Designing a minibinder against a PaaI family thioesterase

The surface the binder covers has two parts: an exposed β-strand edge and, beside it, the beginning of a helix with its neighboring loops. The target is a PaaI family thioesterase from a Lachnospiraceae bacterium, possibly one domain of it, and the binder has 69 residues. All structures here are computed, and every effect comes from a prediction of the interface, not a measurement.

Target sequence: MEIIEIKEGYAKAVLRVDERKVNPIGSVHGGCLFTLADTTAGSAATSHGVWMTTLDADIHFMRPALHQKTLYAEANEIKRGANISLYSVSITDEEGAELVRATFTFASLHKPIEDMGPDNENR

Starting binder sequence: DEVIYSLRVRKLFDGDGDPFMLVEFEAYEPDGDDRPFRSETVEVEVEADDPDLALAAAAELLDLFPELH

Computed backbone of the complex, before any changes:
Amino acid sequence: MEIIEIKEGYAKAVLRVDERKVNPIGSVHGGCLFTLADTTAGSAATSHGVWMTTLDADIHFMRPALHQKTLYAEANEIKRGANISLYSVSITDEEGAELVRATFTFASLHKPIEDMGPDNENR
Amino acid sequence: DEVIYSLRVRKLFDGDGDPFMLVEFEAYEPDGDDRPFRSETVEVEVEADDPDLALAAAAELLDLFPELH
């Protein structure tokens, strides 16, 4: 999978489906869809520059991802609190049909993603 | 006419302060009532400080529910 867009409180990912990701009938494994949703939501949650951890996820698989070549995931910020943040994810096929809807709850680890360490000895 | 699958994953801590994931799975008929025709709950031990491993553990548990294959 590949994250193709990140903005503050938003991320978009693309998943290319290959034979390792599908069951014998050609439906993308639910575990693969969960990982796509979580990674996309995590990218949106971390867009503000701090590490986040998942506290809760609620995922609905509403249509099978049958015979798909490409899937899209979009994560949108519902609410950003000082410690707790909420994100929605939608997974769609190439025609825009929604296959999965999810909500993720993250906690801030209050740790900058990049090490900003003491660059200034005057500190 | 599609069955709707609902998965809820929560990070919890046991009495010793060790993290685990609680995974709740439900399956609903599309035109049925508000009761699932299948419901399962599983606990998964996870590492506290690696969010990718915790998510991978939860994702592997989806393989225990063939309805999601």

At the outset, binder residues Tyr5, Leu7, Val9 and Lys11 pair through backbone hydrogen bonds with the target's Phe61, Ile59, Ala57 and Leu55, respectively. The binder's helix rests on the target's Gly31, Phe34 and Asp38. Each candidate is made from the current lead and compared with it, and every mutation is in the binder.

With L7D, predicted affinity goes down. Binder Leu7 pairs with the target strand and lies against the target's Phe34, whereas the aspartate version has no reliable modelled placement. Burying a charge beside an aromatic ring is a likely cost. The starting design remains the current lead.

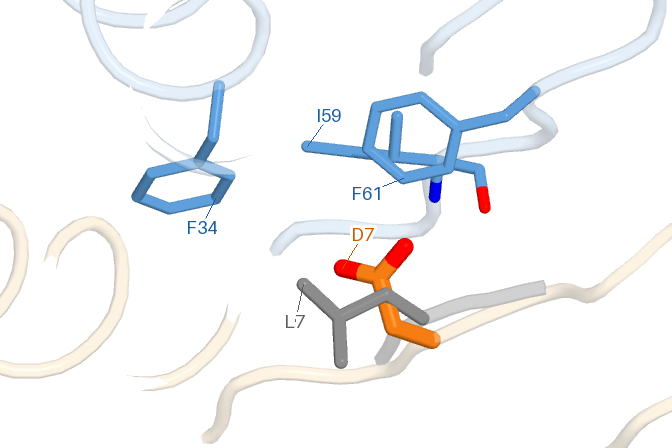
L7D overlaid on the earlier design's pose near target Phe34, Ile59 and Phe61, with the old side chain gray, the new one orange and target residues blue. Each close-up shows one of several predicted models, with close polar atoms joined by dashes; a bond that most other predictions lack is treated as absent in the text.

The predicted outcome of R10Y with L55F for engagement of the target is little change. Tyrosine touches target Asp56 as arginine did. On the binder's helix, Phe55 keeps leucine's contacts with target Phe34 and Asp38 and also reaches Thr54. The added bulk brings no evident benefit, and the pair is set aside.

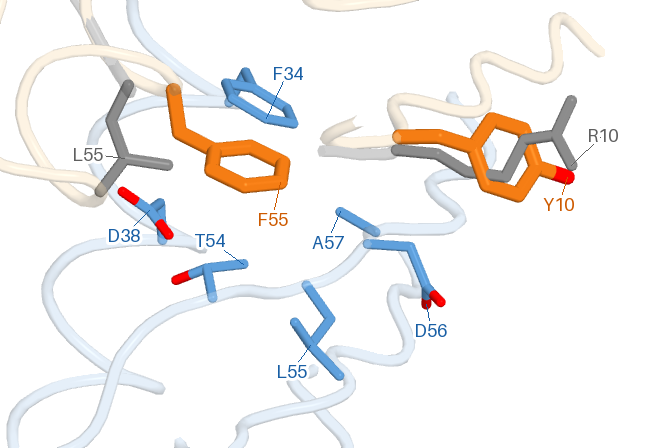
R10Y and L55F near target Phe34, Asp38, Thr54 and Asp56.

As modelled, I4V with R10M is essentially neutral for binding. Binder position 4 trades a glancing contact with target Phe61 for packing against Met62, while methionine at 10 still meets target Asp56. A positive charge at 10 thus seems dispensable. Neither mutation is kept.

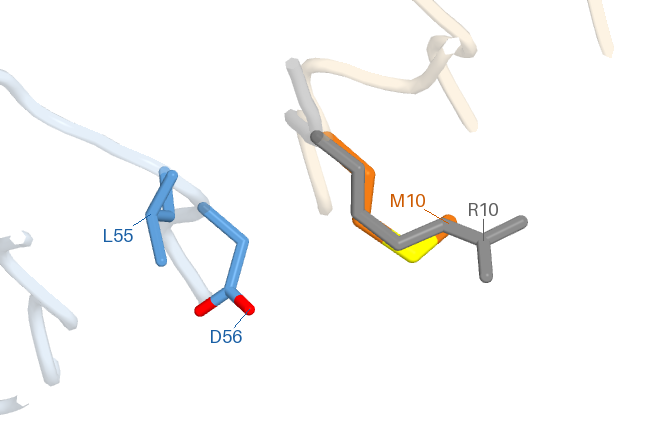
R10M beside target Leu55 and Asp56.

Consider L55K, which is predicted to improve binding. Like the leucine it replaces, binder Lys55 lies against target Phe34 and Asp38, but it adds a salt bridge to Asp38 and a hydrogen bond to Thr54. Lysine probably suits this mixed patch because its hydrocarbon stem can pack while its charged tip finds polar partners. Elsewhere, binder Leu62 gains contact with target Phe61, and binder Val9 loses touch with target Phe34. This candidate becomes the current lead.

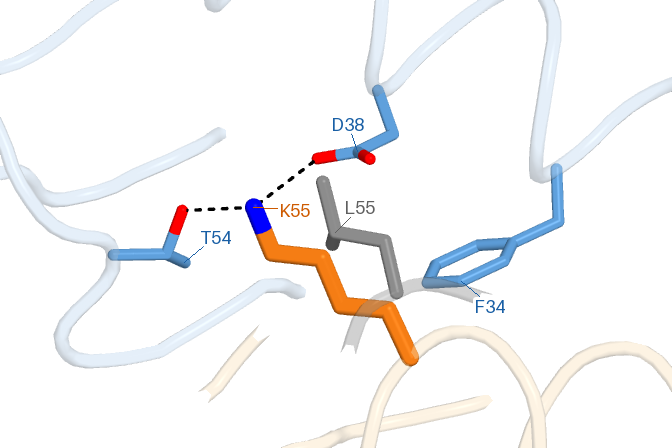
L55K among target Phe34, Asp38 and Thr54.

Under K11L with L68D, predicted affinity falls sharply. In the current lead, binder Lys11 both pairs with and packs against target Leu55, and binder Leu68 covers target Gly30. The candidate cannot be placed with confidence, so there are no new contacts to show which mutation is responsible. Both are discarded.

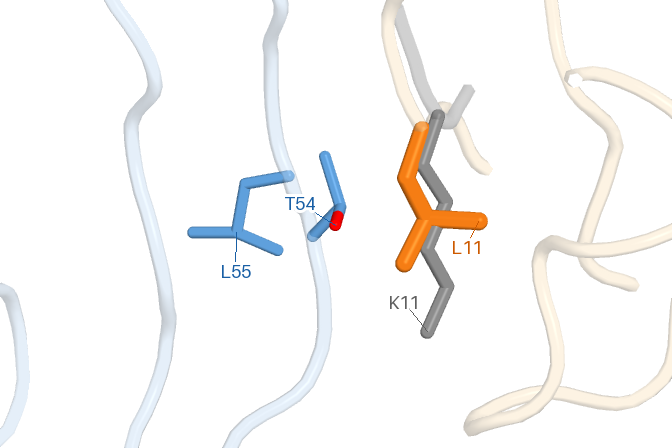
K11L near target Thr54 and Leu55.

For K11F with L68G, the expected outcome is a loss of engagement. The same two contacts are at stake, now with a bulky ring on the binder's strand and no side chain at 68, and again no dependable arrangement emerges. At least one original residue appears to matter, so both stay.

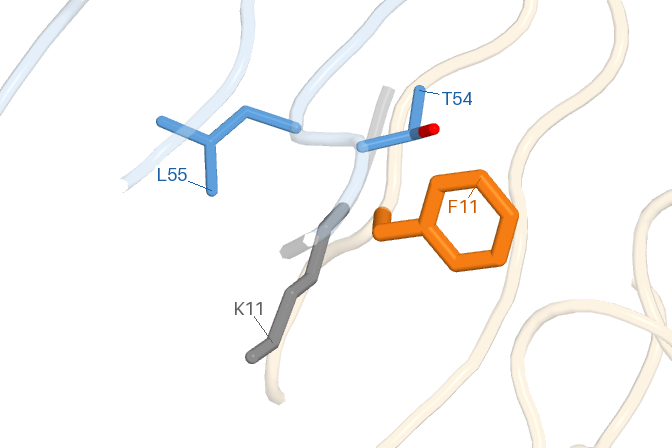
K11F near target Thr54 and Leu55.

By prediction, V9I with D63Y is a large gain for binding. Binder Ile9 keeps the backbone bond to target Ala57, and its extra carbon restores contact with Phe34. Binder Tyr63 gives up aspartate's hydrogen bond to the backbone of target Gly31 and lies against both His29 and Gly31. Binder Arg8 also gains a salt bridge to target Asp56, and binder Asp49 a backbone hydrogen bond to target Thr53. Fuller packing is a plausible cause, though the credit belongs to the pair. Both enter the current lead.

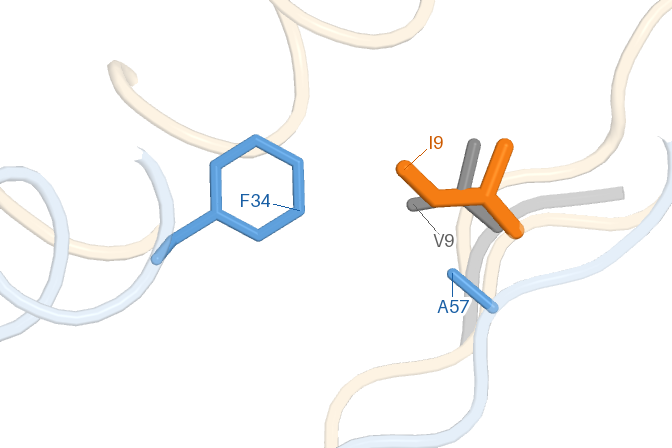
V9I beside target Phe34 and Ala57.

Take Y5F with Y63D, which is expected to weaken binding greatly. Binder Phe5 preserves tyrosine's pairing and packing with target Phe61. Binder Asp63 regains the hydrogen bond to target Gly31 but loses the ring's packing there and on His29. Farther off, binder Asp49 leaves target Thr53 and Leu109, and binder Asp1 approaches the like charge of target Glu98. The changes are too dispersed to blame on one mutation, and the pair is rejected.

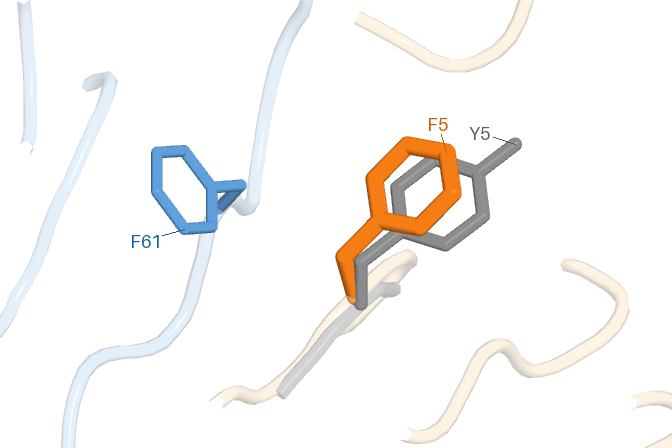
Y5F beside target Phe61.

P51V lowers predicted affinity. Pro51, early in the binder's helix, sits against target Thr54, whereas valine only grazes Thr53 and Thr54. Proline's compact ring may provide both a closer fit and a better start to the helix, and it is retained.

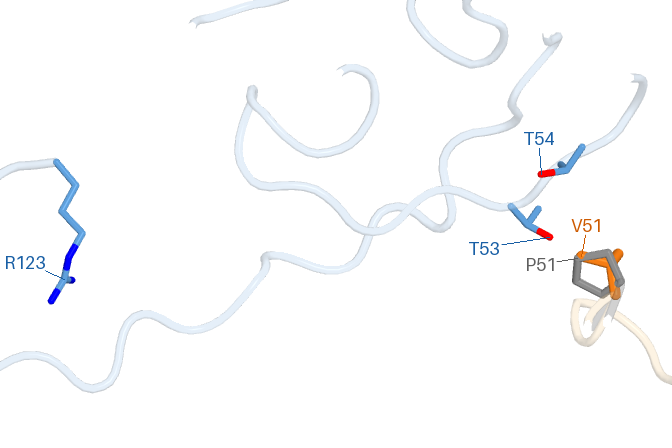
P51V near target Thr53, Thr54 and Arg123.

The computed result of L62I with H69F is poorer engagement. Binder Leu62 spans target Gly30, Gly31, Phe34 and Phe61. Isoleucine, which branches closer to the backbone, misses Gly31, and binder Tyr63 loses that contact too. At the binder's tail, Phe69 reaches target Gly30 and Phe61, where histidine only brushed Asn23, Ser27 and Pro64. Looser packing over Gly31 may outweigh this addition. The current lead stands.

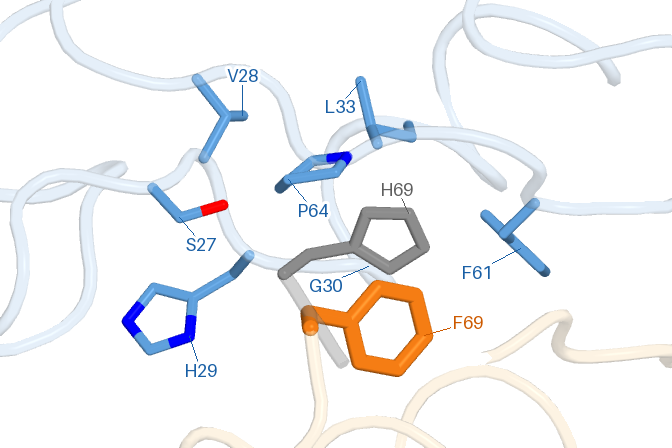
H69F near target Ser27, His29, Gly30, Phe61 and Pro64.

In the model, E67Q with H69F is a loss for binding. Neither glutamate nor glutamine at binder position 67 contacts the target consistently, while binder Phe69 settles against target His29, Gly30 and Phe61. The contacts do not explain the decline, and the pair is dropped.

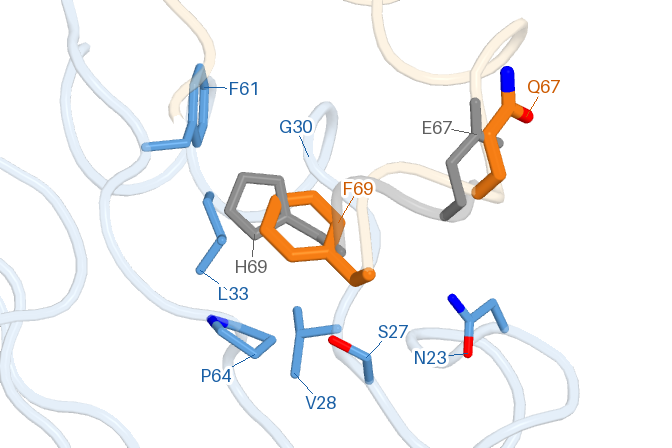
E67Q and H69F, with target Asn23, Ser27, Gly30, Phe61 and Pro64.

Consider I9V with D49E, which is predicted to worsen binding markedly. Binder Val9 still pairs with target Ala57 but falls short of Phe34. Binder Asp49 had a backbone hydrogen bond to target Thr53 and packed against Leu109, and the longer glutamate merely skims both. One carbon removed and one added each seem to spoil a fit, in unknown proportion. Neither is adopted.

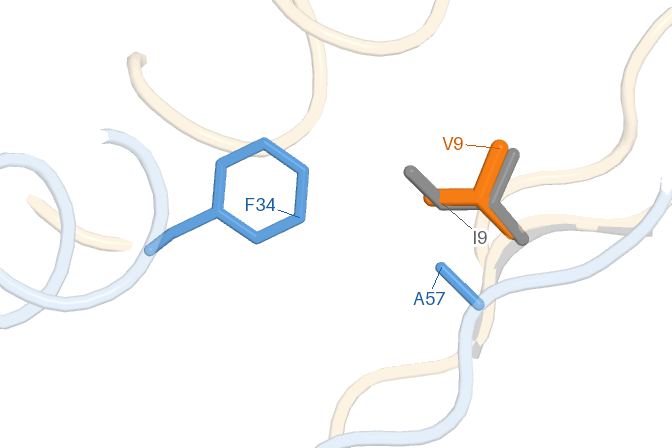
I9V beside target Phe34 and Ala57.

With Y63N, predicted affinity declines. Asparagine hydrogen-bonds to the backbone of target Gly31 but gives up tyrosine's packing on His29 and Gly31, and binder Asp49 again loses target Thr53 and Leu109. In this setting the ring may help seat the binder as a whole, and tyrosine stays.

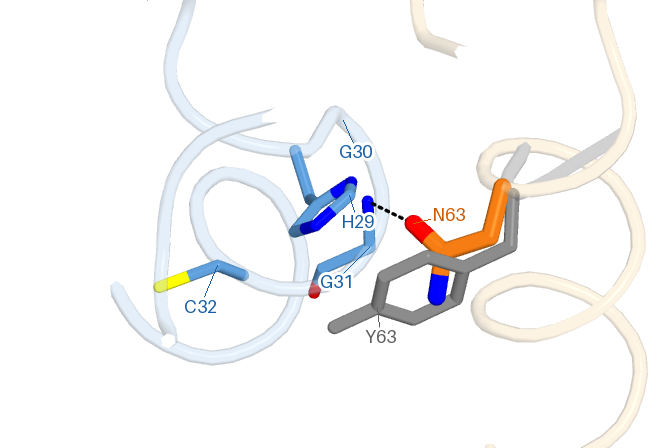
Y63N near target His29, Gly30, Gly31 and Cys32.

The predicted outcome of Y5N with L7F is a large loss of engagement. Both positions keep their strand pairing, and binder Asn5 still touches target Phe61. Binder Phe7, however, lies on target Ile59 and Phe61 instead of Phe34. The binder shifts, losing Lys11's packing on target Leu55 and Asp49's hold on target Thr53 and Leu109. The ring may be too large for leucine's place, although Y5N could contribute. The current lead is unchanged.

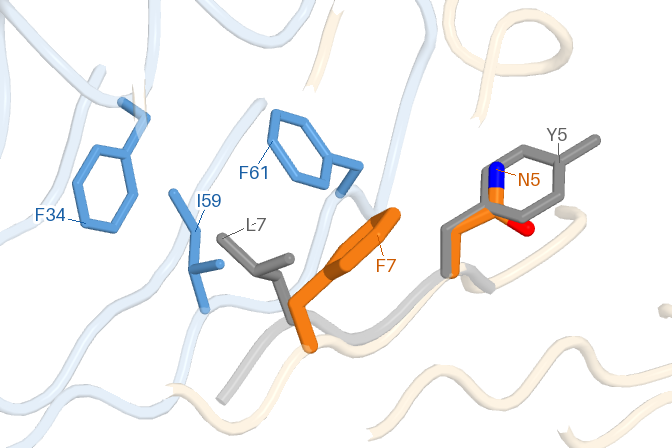
Y5N and L7F near target Phe34, Ile59 and Phe61.

As computed, L7Y with K55F is a major setback for binding. Binder Tyr7 likewise leaves target Phe34 for Ile59 and Phe61, and the same contacts of binder Lys11 and Asp49 disappear. Binder Phe55 packs against target Phe34, Thr54 and Asp56 but cannot supply lysine's salt bridge or hydrogen bond. Both crowding and lost polar contacts may be involved, and neither mutation is carried forward.

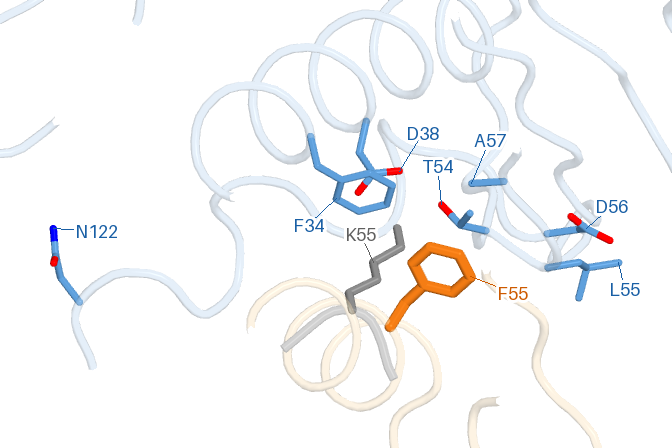
K55F near target Phe34, Asp38, Thr54 and Asp56.

Take E2V with D50E, which is expected to reduce binding. Binder Val2 meets target Pro64 just as glutamate did, and binder Glu50 grazes target Thr53 where aspartate had no lasting contact. These small differences offer no clear explanation. The pair is set aside.

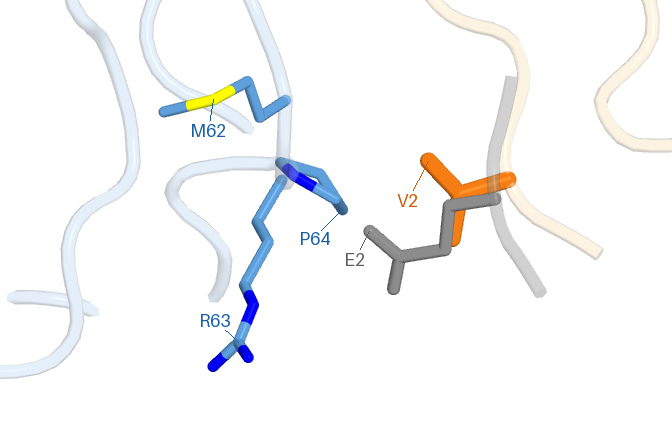
E2V near target Met62, Arg63 and Pro64.

Y63D with L68E leaves predicted affinity about level. Binder Asp63 hydrogen-bonds to target Gly31 and this time stays against His29, while binder position 68 loses its contact with target Phe61. Binder Ile9 moves from target Phe34 to Ala57, and binder Ser6 and Arg10 pick up contacts along the target strand, perhaps in compensation. Tyr63 and Leu68 therefore seem replaceable in some combinations, but the current lead keeps both.

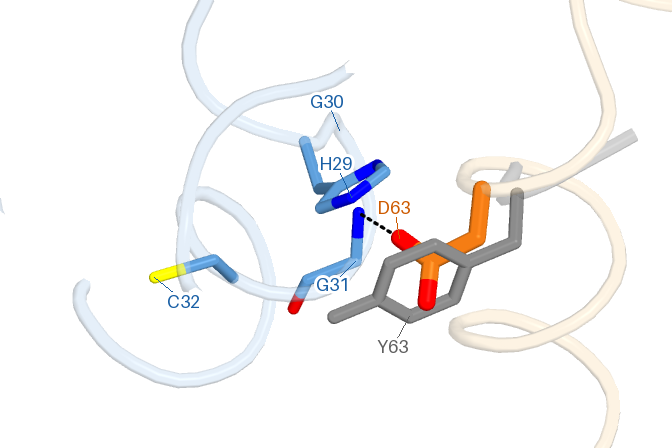
Y63D near target His29, Gly30, Gly31 and Cys32.

The modelled outcome of P66M with H69F is improved engagement. Binder Pro66 had a backbone hydrogen bond to target Asn23, whereas methionine covers target Gly30 and Phe61. Binder Phe69, replacing a loosely held histidine, takes over the bond to Asn23 and lies along target Phe61, Met62, Arg63 and Pro64. In earlier candidates Phe69 sat on Gly30, so methionine may fill that site and redirect the ring, though P66M is never tested alone. Both mutations are kept.

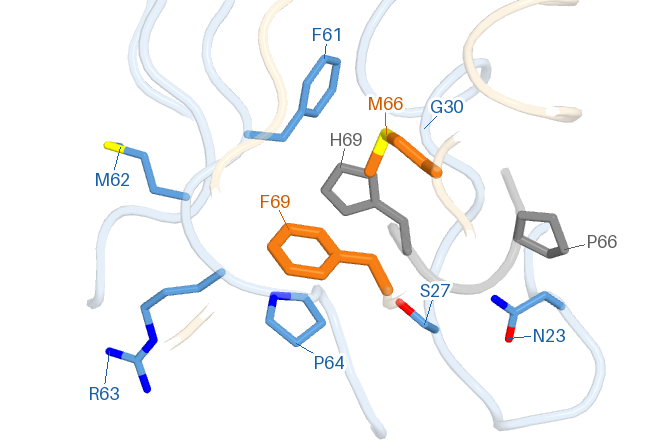
P66M and H69F near target Asn23, Gly30, Phe61, Met62, Arg63 and Pro64.

This candidate is the best overall, carrying V9I, L55K, D63Y, P66M and H69F. It is predicted to bind far better than the starting design, with a confidently modelled interface.

Final binder sequence: DEVIYSLRIRKLFDGDGDPFMLVEFEAYEPDGDDRPFRSETVEVEVEADDPDLAKAAAAELLYLFMELF

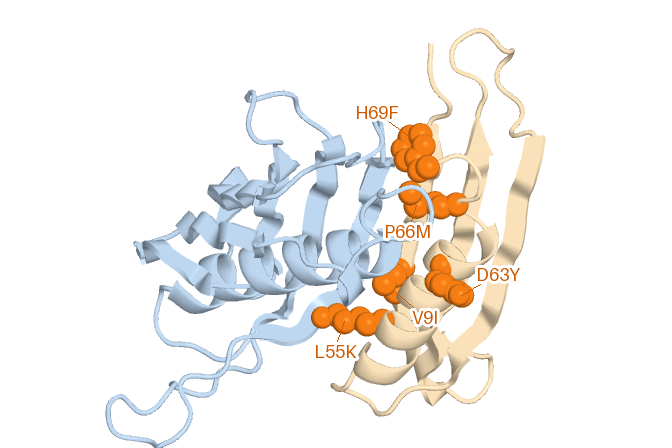
The final complex, with the target pale blue, the binder pale orange and side chains that differ from the start shown as orange spheres.

The predictions favor a binder that pairs its positions 5, 7, 9 and 11 with the target's strand edge and surrounds target Phe34 with aliphatic side chains: leucine at binder positions 7 and 62, and isoleucine at 9. Lysine at binder position 55 has direct support as a partner for target Asp38 and Thr54, as does proline at 51 against Thr54. Nearby, the favored designs keep binder Asp49 on target Thr53 and Leu109, and binder Arg8 on target Asp56.

Around target His29, Gly30 and Phe61, the predictions prefer broad packing from binder Tyr63, whose value depends on context, and from Met66 and Phe69 together. Binder position 10 appears tolerant. The choices to avoid are aspartate at binder position 7, valine at 51 and asparagine at 63 and, on the weaker evidence of paired mutations, aromatic rings at 7, hydrophobic replacements for Lys11, and Phe69 without Met66.